# Binding a basic, partly hydrophobic site on an HTH cro/C1-type protein

The site on this bacterial HTH cro/C1-type domain-containing protein posed a mixed chemical problem. A lysine-rich N-terminal loop and a helix bearing an arginine lay beside a stretch of hydrophobic side chains and exposed backbone. An antibody Fv had to accommodate positive charge, cover nonpolar surface and find partners for the peptide groups it buried. Every structure and binding effect described here was computed, and none was measured.

Target sequence: MKKVKQKMIPNSLRKCRRARGLTQKEVAHILGLNTTGLISRWENGVCFPNPLTIIKLAILYRTMADGLFIDLRRSLKDEIHKAEKKLLRKKANYQND

Starting Fv: VH: EVQLVESGGGLVQPGGSLRLSCAASGFTIRDYVMHWVRQAPGKGLEWVGLINPARDYIIYDPKFQDRATISADNSKNTAYLQMNSLRAEDTAVYYCARQYYDYLDYWGQGTLVTVSS VL: DIQMTQSPSSLSASVGDRVTITCRASRDSLSFLNWYQQKPGKAPKVLIYYNNMLAEGVPSRFSGSGSGTDYTLTISSLQPEDFATYYCLQPGGKSDTFGQGTKVEIK

Modelled complex:
């Protein structure tokens, strides 16, 4: 399996859709879209669904919202944990003063 | 430091062809979605197309579908826009831009294409 | 595909004025709208992404709002360096669509 290093929008949208046995056309219909083009663009990481649409897709695909973007979640984990550690050090320093 | 430099513009006869280059530095082009956007003199921005090299995914505005080809060469860290069957209305500054998440965070300076007889 | 109507096409305002620019889409893209600023002779730069998030280095006098089909860029107190043309951008099924642009001139 090839790993691709991505600064784009990594996602599991196609995987989750296919696991539900849904075509892009069926998803487009449910979302009120008249073409599949946006679904294809989201799945290929060239644009983001907005938060409301992410929740709708999670419901449709029977998963949690961050499950649709699990690789994105992993890539941001270290960034957020580093920022949190920095904050906790700052709070400890204020308490010592 | 991220930079994008377009080149390959110039004067072209109607019906002619051009290949525009977008040389990238400060990042690896294969890791990013790249866009081409043009602007006719005194006019607004017009989207031409994009390439996601990681998924071999290329899309064009339908008005360019039959005569534009977008590609990338990882060994040269360069994206390309080939335009054929050029018309006077294709006269524009052509920009390349890097996509970060869903927005275009860095743009080149543009290269002017002039199509006149 | 999605049609973007941006208004006004141009405006003149004084330093300190509140400026409002709107973009209306022919349909909801179910995605985000982004705003770009272009100064004369320069390439555009991102101003606002995800409808309302300020890009790095953008002054807090800029704000974005809206969802669905109606979006607004606001400059709360216009400065001389804000003389530029502003564009919204939104994805559609087949293409990305820019608004026509709004040229902001300082009186």
């Amino acid at each position: 399996m090839k790993k691709v290093k991505q600064k784009m929008i990594p996602n599991s949208l196609r995987k989750c859709r296919r696991a539900r046995g849904l075509t892009q056309k069926e998803v487009a219909h449910i979302l009120g879209l008249n073409t599949t083009g946006l679904i294809s663009r989201w799945e290929n990481g060239v644009c983001f669904p907005n938060p409301l649409t992410i929740i709708k897709l999670a419901i449709l695909y029977r998963t949690m919202a961050d499950g649709l973007f699990i690789d994105l979640r992993r890539s941001l984990k270290d960034e957020i944990h580093k920022a949190e550690k920095k904050l906790l050090r700052k709070k400890a320093n204020y308490q010592n003063d | 430091e991220v930079q994008l430099v377009e080149s390959g513009g110039g004067l072209v006869q109607p019906g002619g062809s051009l290949r525009l280059s977008c040389a990238a530095s400060g990042f690896t082009i294969r890791d990013y979605v790249m866009h081409w956007v043009r602007q006719a003199p005194g006019k607004g921005l017009e989207w031409v197309g994009l390439i996601n090299p990681a998924r071999d995914y290329i899309i064009y505005d339908p008005k360019f579908q039959d005569r534009a080809t977008i590609s990338a060469d990882n060994s040269k860290n360069t994206a390309y826009l080939q335009m054929n069957s050029l018309r006077a209305e294709d006269t524009a500054v052509y920009y390349c831009a890097r996509q970060y998440y869903d927005y275009l965070d860095y743009w080149g300076q543009g290269t002017l294409v002039t199509v006149s007889s | 595909d999605i049609q973007m109507t941006q208004s006004p096409s141009s405006l003149s305002a004084s330093v300190g004025d509140r400026v409002t620019i709107t973009c209306r889409a022919s349909r909801d893209s179910l995605s985000f709208l982004n705003w770009y600023q272009q100064k004369p002779g320069k390439a555009p730069k991102v101003l606002i992404y995800y409808n309302n998030m300020l890009a790095e280095g953008v002054p807090s006098r800029f704000s974005g709002s809206g969802s669905g089909t109606d979006y607004t860029l606001t400059i709360s107190s216009l400065q001389p360096e804000d003389f530029a043309t502003y564009y919204c951008l939104q994805p559609g099924g087949k293409s990305d669509t820019f608004g026509q642009g709004t040229k902001v001139e300082i009186k």

Numbering runs sequentially along each chain. Binder residues carry HC (heavy chain) or LC (light chain), and unprefixed residues belong to the target. Each variant was made from, and compared with, the best design so far, called the incumbent.

## CDR-H2 and its neighbors

With HC Arg30→Leu and HC Asn52→Phe in place, the target was predicted to be engaged about as well as by the incumbent. HC Arg30, in CDR-H1, had only grazed Met8, and the leucine found no lasting partner. HC Asn52, in CDR-H2, had rested on Met8 and hydrogen-bonded to the Asn44 backbone. Phenylalanine gave up that bond and lay against Met8 and Val46, while HC Leu50 lost Val46. New nonpolar contact may have offset the losses.

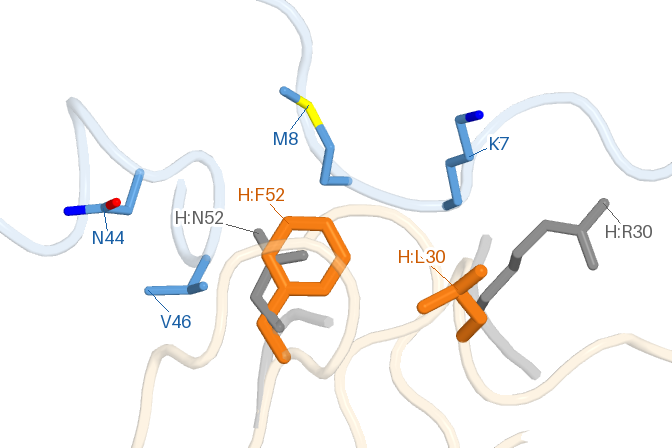
HC Asn52→Phe and HC Arg30→Leu near target Lys7, Met8, Asn44 and Val46, with old side chains gray, new ones orange and target residues blue. Dashes in these pictures mark polar contacts in a single prediction; only those that persist from model to model count as bonds in the text.

Predicted affinity following HC Tyr57→Met fell far below the incumbent's. This CDR-H2 tyrosine had hydrogen-bonded to Ser40 and lain against Asn44 and Val46. With methionine, the complex could not be modelled reliably. A flexible thioether offers neither a flat ring nor a hydroxyl, so either or both may have mattered.

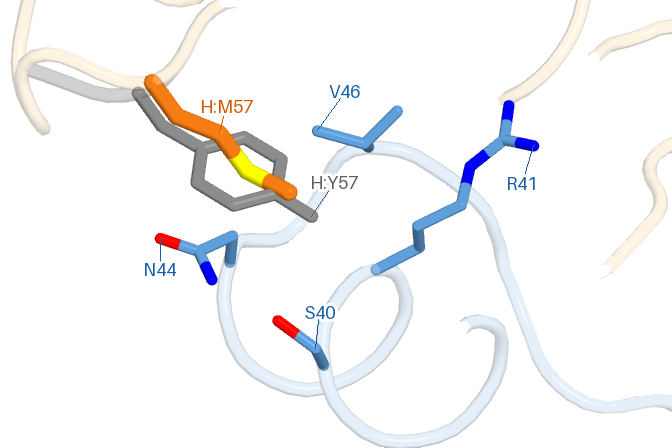
HC Tyr57→Met with target Ser40, Arg41, Asn44 and Val46.

## CDR-H3 and the light-chain loops

Provided HC Tyr100→His was present, the binder's hold was expected to stay about the same. The CDR-H3 tyrosine had no consistent partner, whereas histidine reached Lys5. Touching a flexible lysine probably added little.

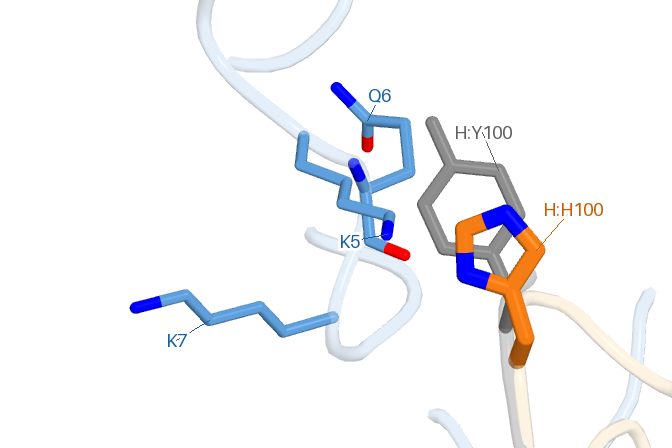
HC Tyr100→His with target Lys5, Gln6 and Lys7.

It seemed that HC Asp31→Asn, LC Ser29→Phe, LC Ser31→Tyr and LC Tyr50→Thr together were strongly unfavorable to predicted binding. HC Asp31 had rested on Lys7, and LC Tyr50 on Phe48. In CDR-L1, LC Ser29 had skimmed Leu38 and Trp42, while LC Ser31 hydrogen-bonded to Trp42 and, through its backbone, to Asn50. No dependable structure emerged. Aromatic rings in place of serines may have crowded this loop, but no replacement was isolated.

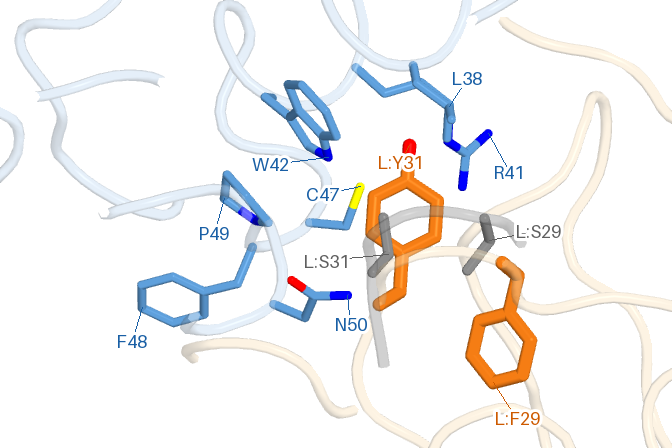
LC Ser31→Tyr and LC Ser29→Phe near target Leu38, Trp42, Phe48 and Asn50.

With HC Tyr101→Ile and LC Gly93→Arg in place, modelled engagement roughly matched the incumbent's. HC Tyr101, in CDR-H3, had brushed Ile9 and Phe48, and isoleucine settled against Gln6 and Ile9. In CDR-L3, arginine traded the glycine's faint contacts with Thr35, Gly37, Leu38 and Arg41 for packing against Leu33. The two effects could have been small or could have cancelled.

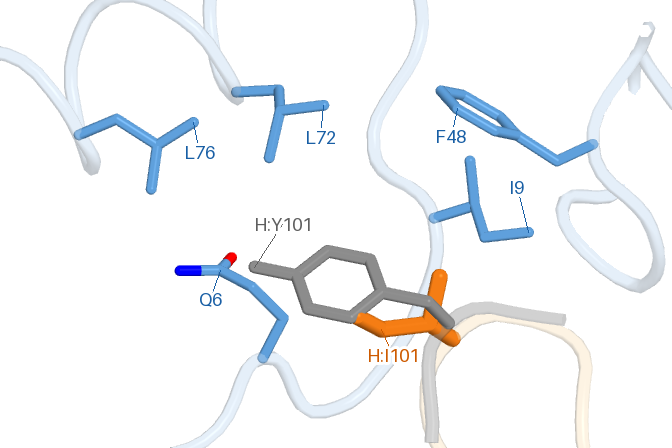
HC Tyr101→Ile with target Gln6, Ile9, Phe48 and Leu72.

Computed affinity following HC Tyr57→Phe, HC Tyr101→Gly, LC Ser31→Gly and LC Pro91→Thr decreased relative to the incumbent. The set removed the hydroxyls that had bonded to Ser40 and Trp42, the ring near Ile9, and a CDR-L3 proline lying against Leu38 and Cys47. The binder's placement became uncertain. Glycines and the loss of proline may also have made the loops more flexible, so the HC Tyr57 hydroxyl could not be singled out.

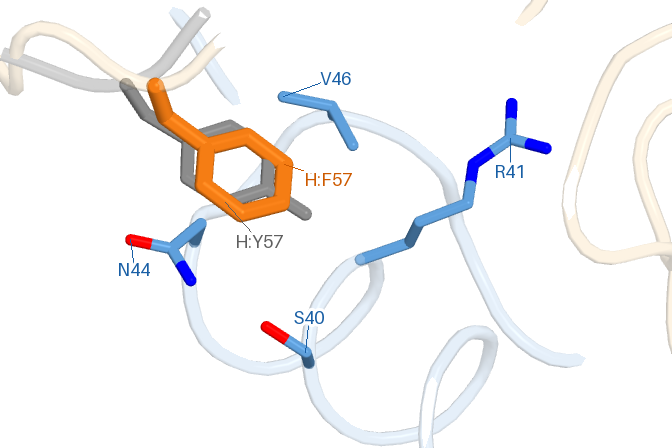
HC Tyr57→Phe with target Ser40, Arg41, Asn44 and Val46.

## Around the target's Val46, Phe48 and Arg41

Provided HC Gln99→Asn was present, the predicted hold tightened, and this variant became the incumbent. The CDR-H3 glutamine had both pressed against Val46 and hydrogen-bonded to its backbone. Asparagine, one methylene shorter, kept only the bond. Meanwhile HC Asp102 gained a hydrogen bond to the Phe48 backbone, and LC Arg27 gained one to the Gly32 backbone. The shorter amide plausibly let the loop sit closer.

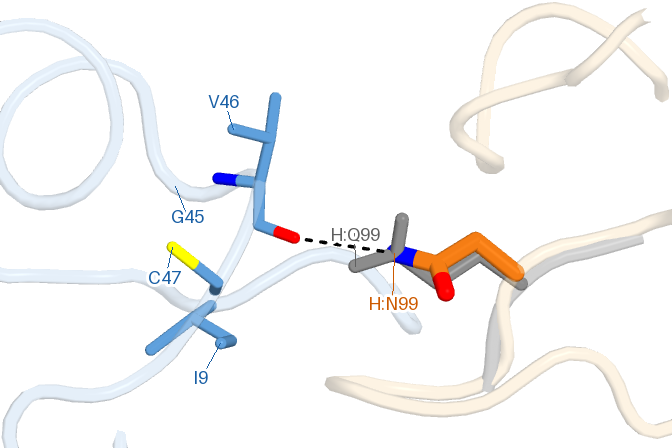
HC Gln99→Asn with target Ile9, Gly45, Val46 and Cys47.

It appeared that HC Tyr32→Asn, LC Phe32→Arg, LC Ser95→Arg and LC Asp96→Phe were jointly very unfavorable to computed binding. HC Tyr32 had leaned on Lys7, and LC Phe32 on Phe48, Asn50 and Pro51. Arg41 had been held by the LC Ser95 backbone and a salt bridge from LC Asp96. The new contacts could not be established. Removing an acid and adding arginines probably suited this basic surface poorly.

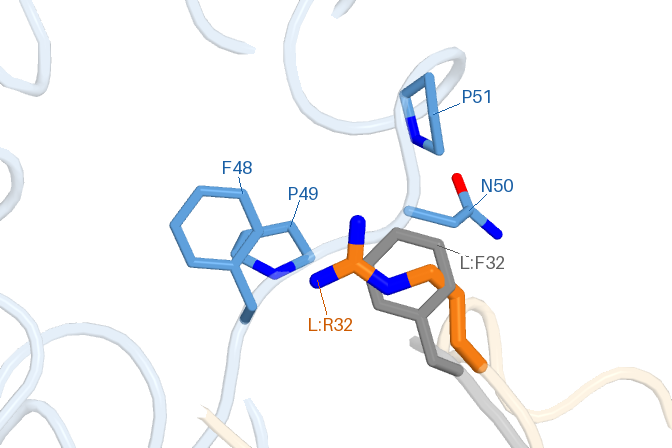
LC Phe32→Arg with target Phe48, Pro49, Asn50 and Pro51.

With HC Tyr100→His, LC Ser31→Ala, LC Phe32→Leu and LC Pro91→Thr in place, predicted engagement was far worse than the incumbent's. HC Tyr100 had by now come to rest on Lys7, so its earlier tolerance of histidine might no longer have applied. The other replacements removed the hydroxyl bonded to Trp42, the ring against Phe48 and the proline against Leu38 and Cys47. Without a trustworthy model, the cause remained unresolved.

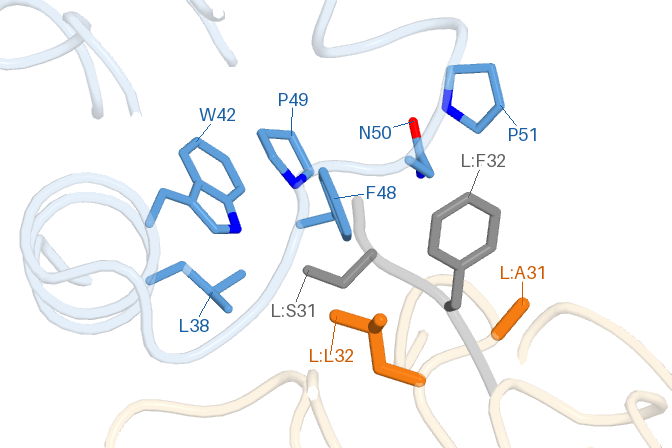
LC Phe32→Leu and LC Ser31→Ala near target Trp42, Phe48, Asn50 and Pro51.

Modelled affinity following HC Tyr32→Pro, HC Tyr100→Phe, HC Asp102→Lys and LC Ser95→Arg dropped sharply from the incumbent's level. Both tyrosines had touched Lys7, and LC Ser95 had bonded to Arg41 through its backbone. HC Asp102 had lain against Cys47 and Phe48 and bonded to the Phe48 backbone. No arrangement was predicted with confidence. Lysine cannot accept a hydrogen bond as aspartate does, and the added positive charge or a proline-distorted CDR-H1 may also have contributed.

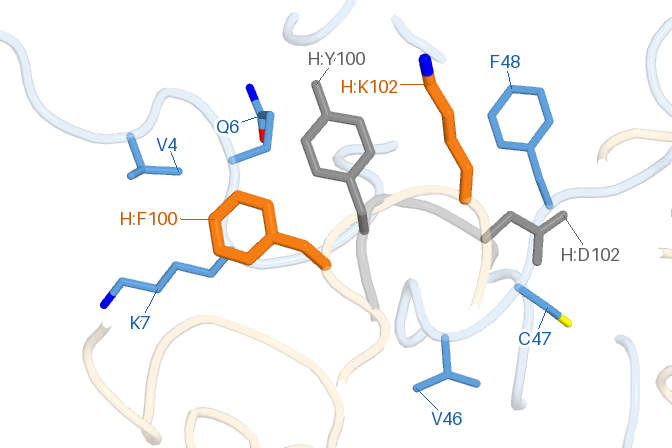
HC Asp102→Lys and HC Tyr100→Phe near target Lys7, Val46, Cys47 and Phe48.

Provided HC Tyr101→Phe and LC Ser95→Ile were present, the hold was expected to loosen. In the incumbent, HC Tyr101 paired backbone to backbone with Lys7 and lay against Lys7, Met8, Ile9 and Leu72. Phenylalanine touched Gln6, Ile9, Phe48 and Leu72 but lacked that pairing. Isoleucine lost the backbone bond to Arg41, and LC Arg27 let go of Gly32. Nonpolar contact apparently failed to repay the lost hydrogen bonds.

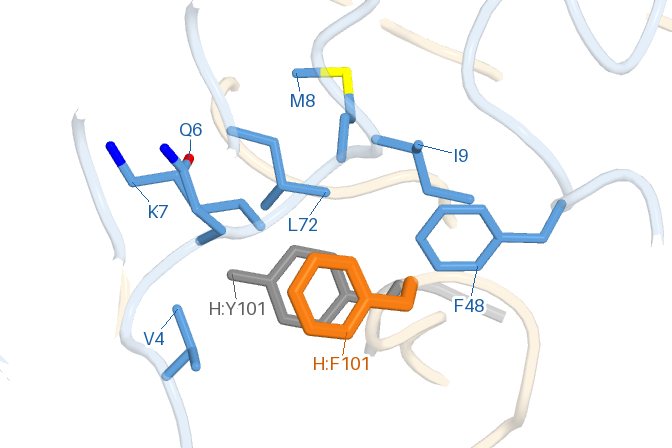
HC Tyr101→Phe with target Lys7, Met8, Ile9, Phe48 and Leu72.

## The light chain facing Asn50 and Leu33

It seemed that LC Phe32→Asn with LC Tyr50→Ala was favorable to predicted binding, and the pair was carried forward. Both rings, in CDR-L1 and CDR-L2 respectively, had rested on Phe48. Asparagine kept Asn50 but left Phe48 and Pro51, and alanine made no stable contact. Hydrogen bonds from HC Asp102 to Phe48, LC Arg27 to Gly32 and LC Ser31 to Asn50 also disappeared. These contacts did not explain the gain.

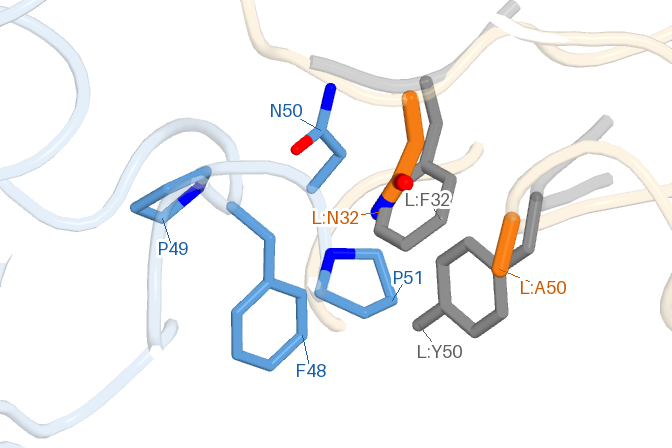
LC Phe32→Asn and LC Tyr50→Ala with target Phe48, Pro49, Asn50 and Pro51.

With LC Gly93→Arg in place by itself, the target was predicted to be engaged less well than by the incumbent. Arginine again left the glycine's light contacts around Gly37 and reached Leu33. However, LC Pro91 lost Leu38 and HC Tyr101 lost Met8. In this background, the long side chain may have shifted the binder at its neighbors' expense.

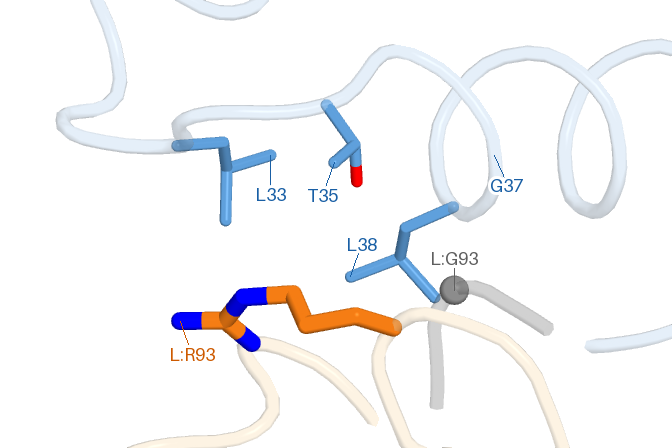
LC Gly93→Arg with target Leu33, Thr35, Gly37 and Leu38.

## The target's N-terminal loop, Trp42 and Arg41

Computed affinity following HC Arg30→Ser, HC Asn52→Ala, HC Tyr101→Arg and LC Gly93→Arg increased, and this variant replaced the incumbent. HC Arg101 kept the backbone pairing with Lys7 and the contact with Ile9. It gave up the tyrosine's other packing but hydrogen-bonded to the Gln6 and Met8 backbones, as suits a guanidinium facing exposed carbonyls. HC Ser30 grazed Lys5 instead of Met8, and HC Asp31 gained a salt bridge to Lys5 and contact with Lys7.

HC Ala52 lost the Asn44 bond and only skimmed Met8, while LC Arg93 again met Leu33. Also lost were HC Ala54 on Met8, LC Pro91 on Leu38 and a bond from LC Leu30 to Asn50. Better pairing with the N-terminal loop was a plausible reason for the gain, but the credit belonged to the whole set.

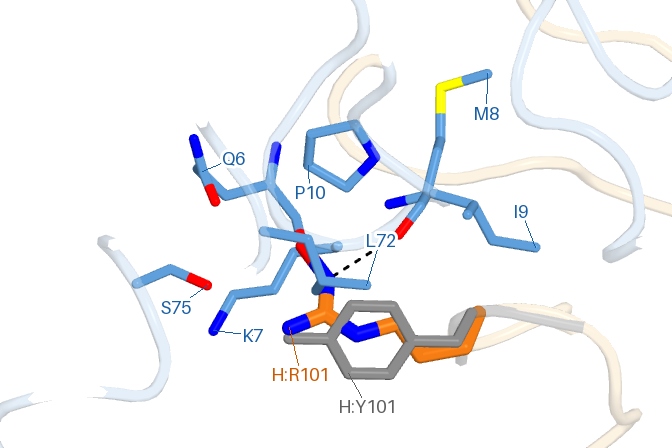
HC Tyr101→Arg with target Gln6, Lys7, Met8 and Ile9.

Provided HC Asp31→Gly and LC Ser29→Lys were present, the modelled hold loosened greatly. Glycine exchanged the Lys5 salt bridge and Lys7 packing for backbone bonds with Lys7 and Met8. The lysine, like the serine before it, only brushed Leu38. LC Leu30 lost its bond to Thr53, LC Ser95 lost its bond to Arg41, and LC Arg93 left Leu33. Both replacements made the binder more positive, which probably worked against it here.

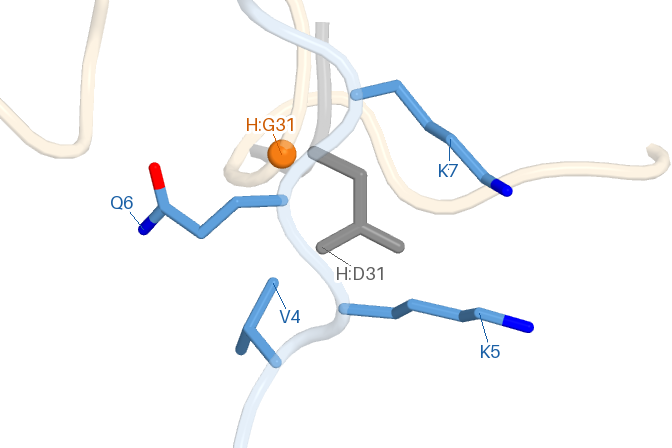
HC Asp31→Gly with target Val4, Lys5, Gln6 and Lys7.

It appeared that LC Ser31→Gly with LC Asp96→Asn was of little consequence for predicted binding, so the incumbent stayed. Glycine lost the Trp42 hydrogen bond but bonded through its backbone to Asn50. Asparagine reduced the Arg41 salt bridge to a glancing contact. LC Leu30 also lost its bond to Thr53, and LC Pro91 left Cys47. Neither the hydroxyl nor the salt bridge looked indispensable in this background, although the contacts did not show why so much loss was tolerated.

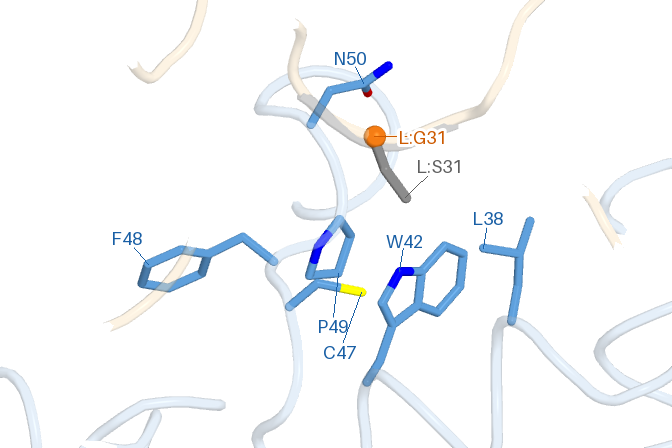
LC Ser31→Gly with target Leu38, Trp42, Phe48 and Asn50.

## The assembled interface

The best design overall carried HC Arg30→Ser, HC Asn52→Ala, HC Gln99→Asn, HC Tyr101→Arg, LC Phe32→Asn, LC Tyr50→Ala and LC Gly93→Arg. It was predicted to bind far better than the starting Fv, with a confidently modelled interface.

Best design: VH: EVQLVESGGGLVQPGGSLRLSCAASGFTISDYVMHWVRQAPGKGLEWVGLIAPARDYIIYDPKFQDRATISADNSKNTAYLQMNSLRAEDTAVYYCARNYRDYLDYWGQGTLVTVSS VL: DIQMTQSPSSLSASVGDRVTITCRASRDSLSNLNWYQQKPGKAPKVLIYANNMLAEGVPSRFSGSGSGTDYTLTISSLQPEDFATYYCLQPGRKSDTFGQGTKVEIK

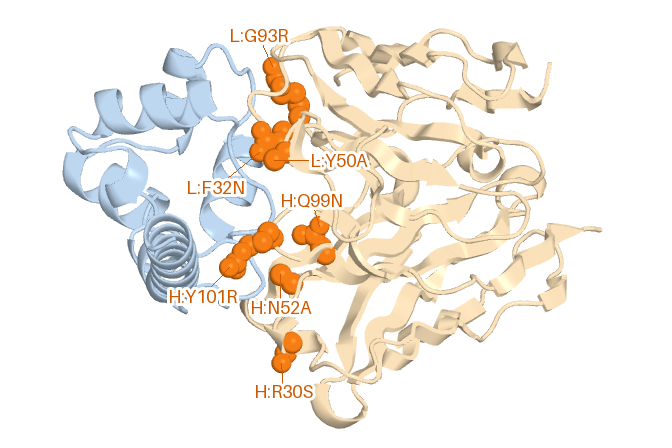
The whole final complex, with the target pale blue, the binder pale orange and side chains that differ from the start as orange spheres.

The predictions favored polar groups placed against the target's exposed backbone. The clearest case was a short amide at HC position 99, bonded to Val46. Within a combined change, they also favored HC Arg101 along Gln6 to Met8, with acidic HC Asp31 beside Lys5. Tyrosine was preferred at HC position 57, spanning Ser40, Asn44 and Val46.

On the light chain, the favored model kept hydrophobic LC Leu30 against Leu31, Leu33, Trp42 and Thr53, although no variant tested it. The CDR-L3 backbone and LC Asp96 held Arg41. Smaller side chains at LC positions 32 and 50 were preferred, as a pair, to the original rings.

The predictions argued against methionine at HC position 57 and against LC Arg93 as a lone addition. More tentatively, since the evidence came from combined replacements, they disfavored bulky residues at LC positions 29 and 31, replacing LC Pro91 or LC Ser95, and removing acids while adding positive charge against this already basic target.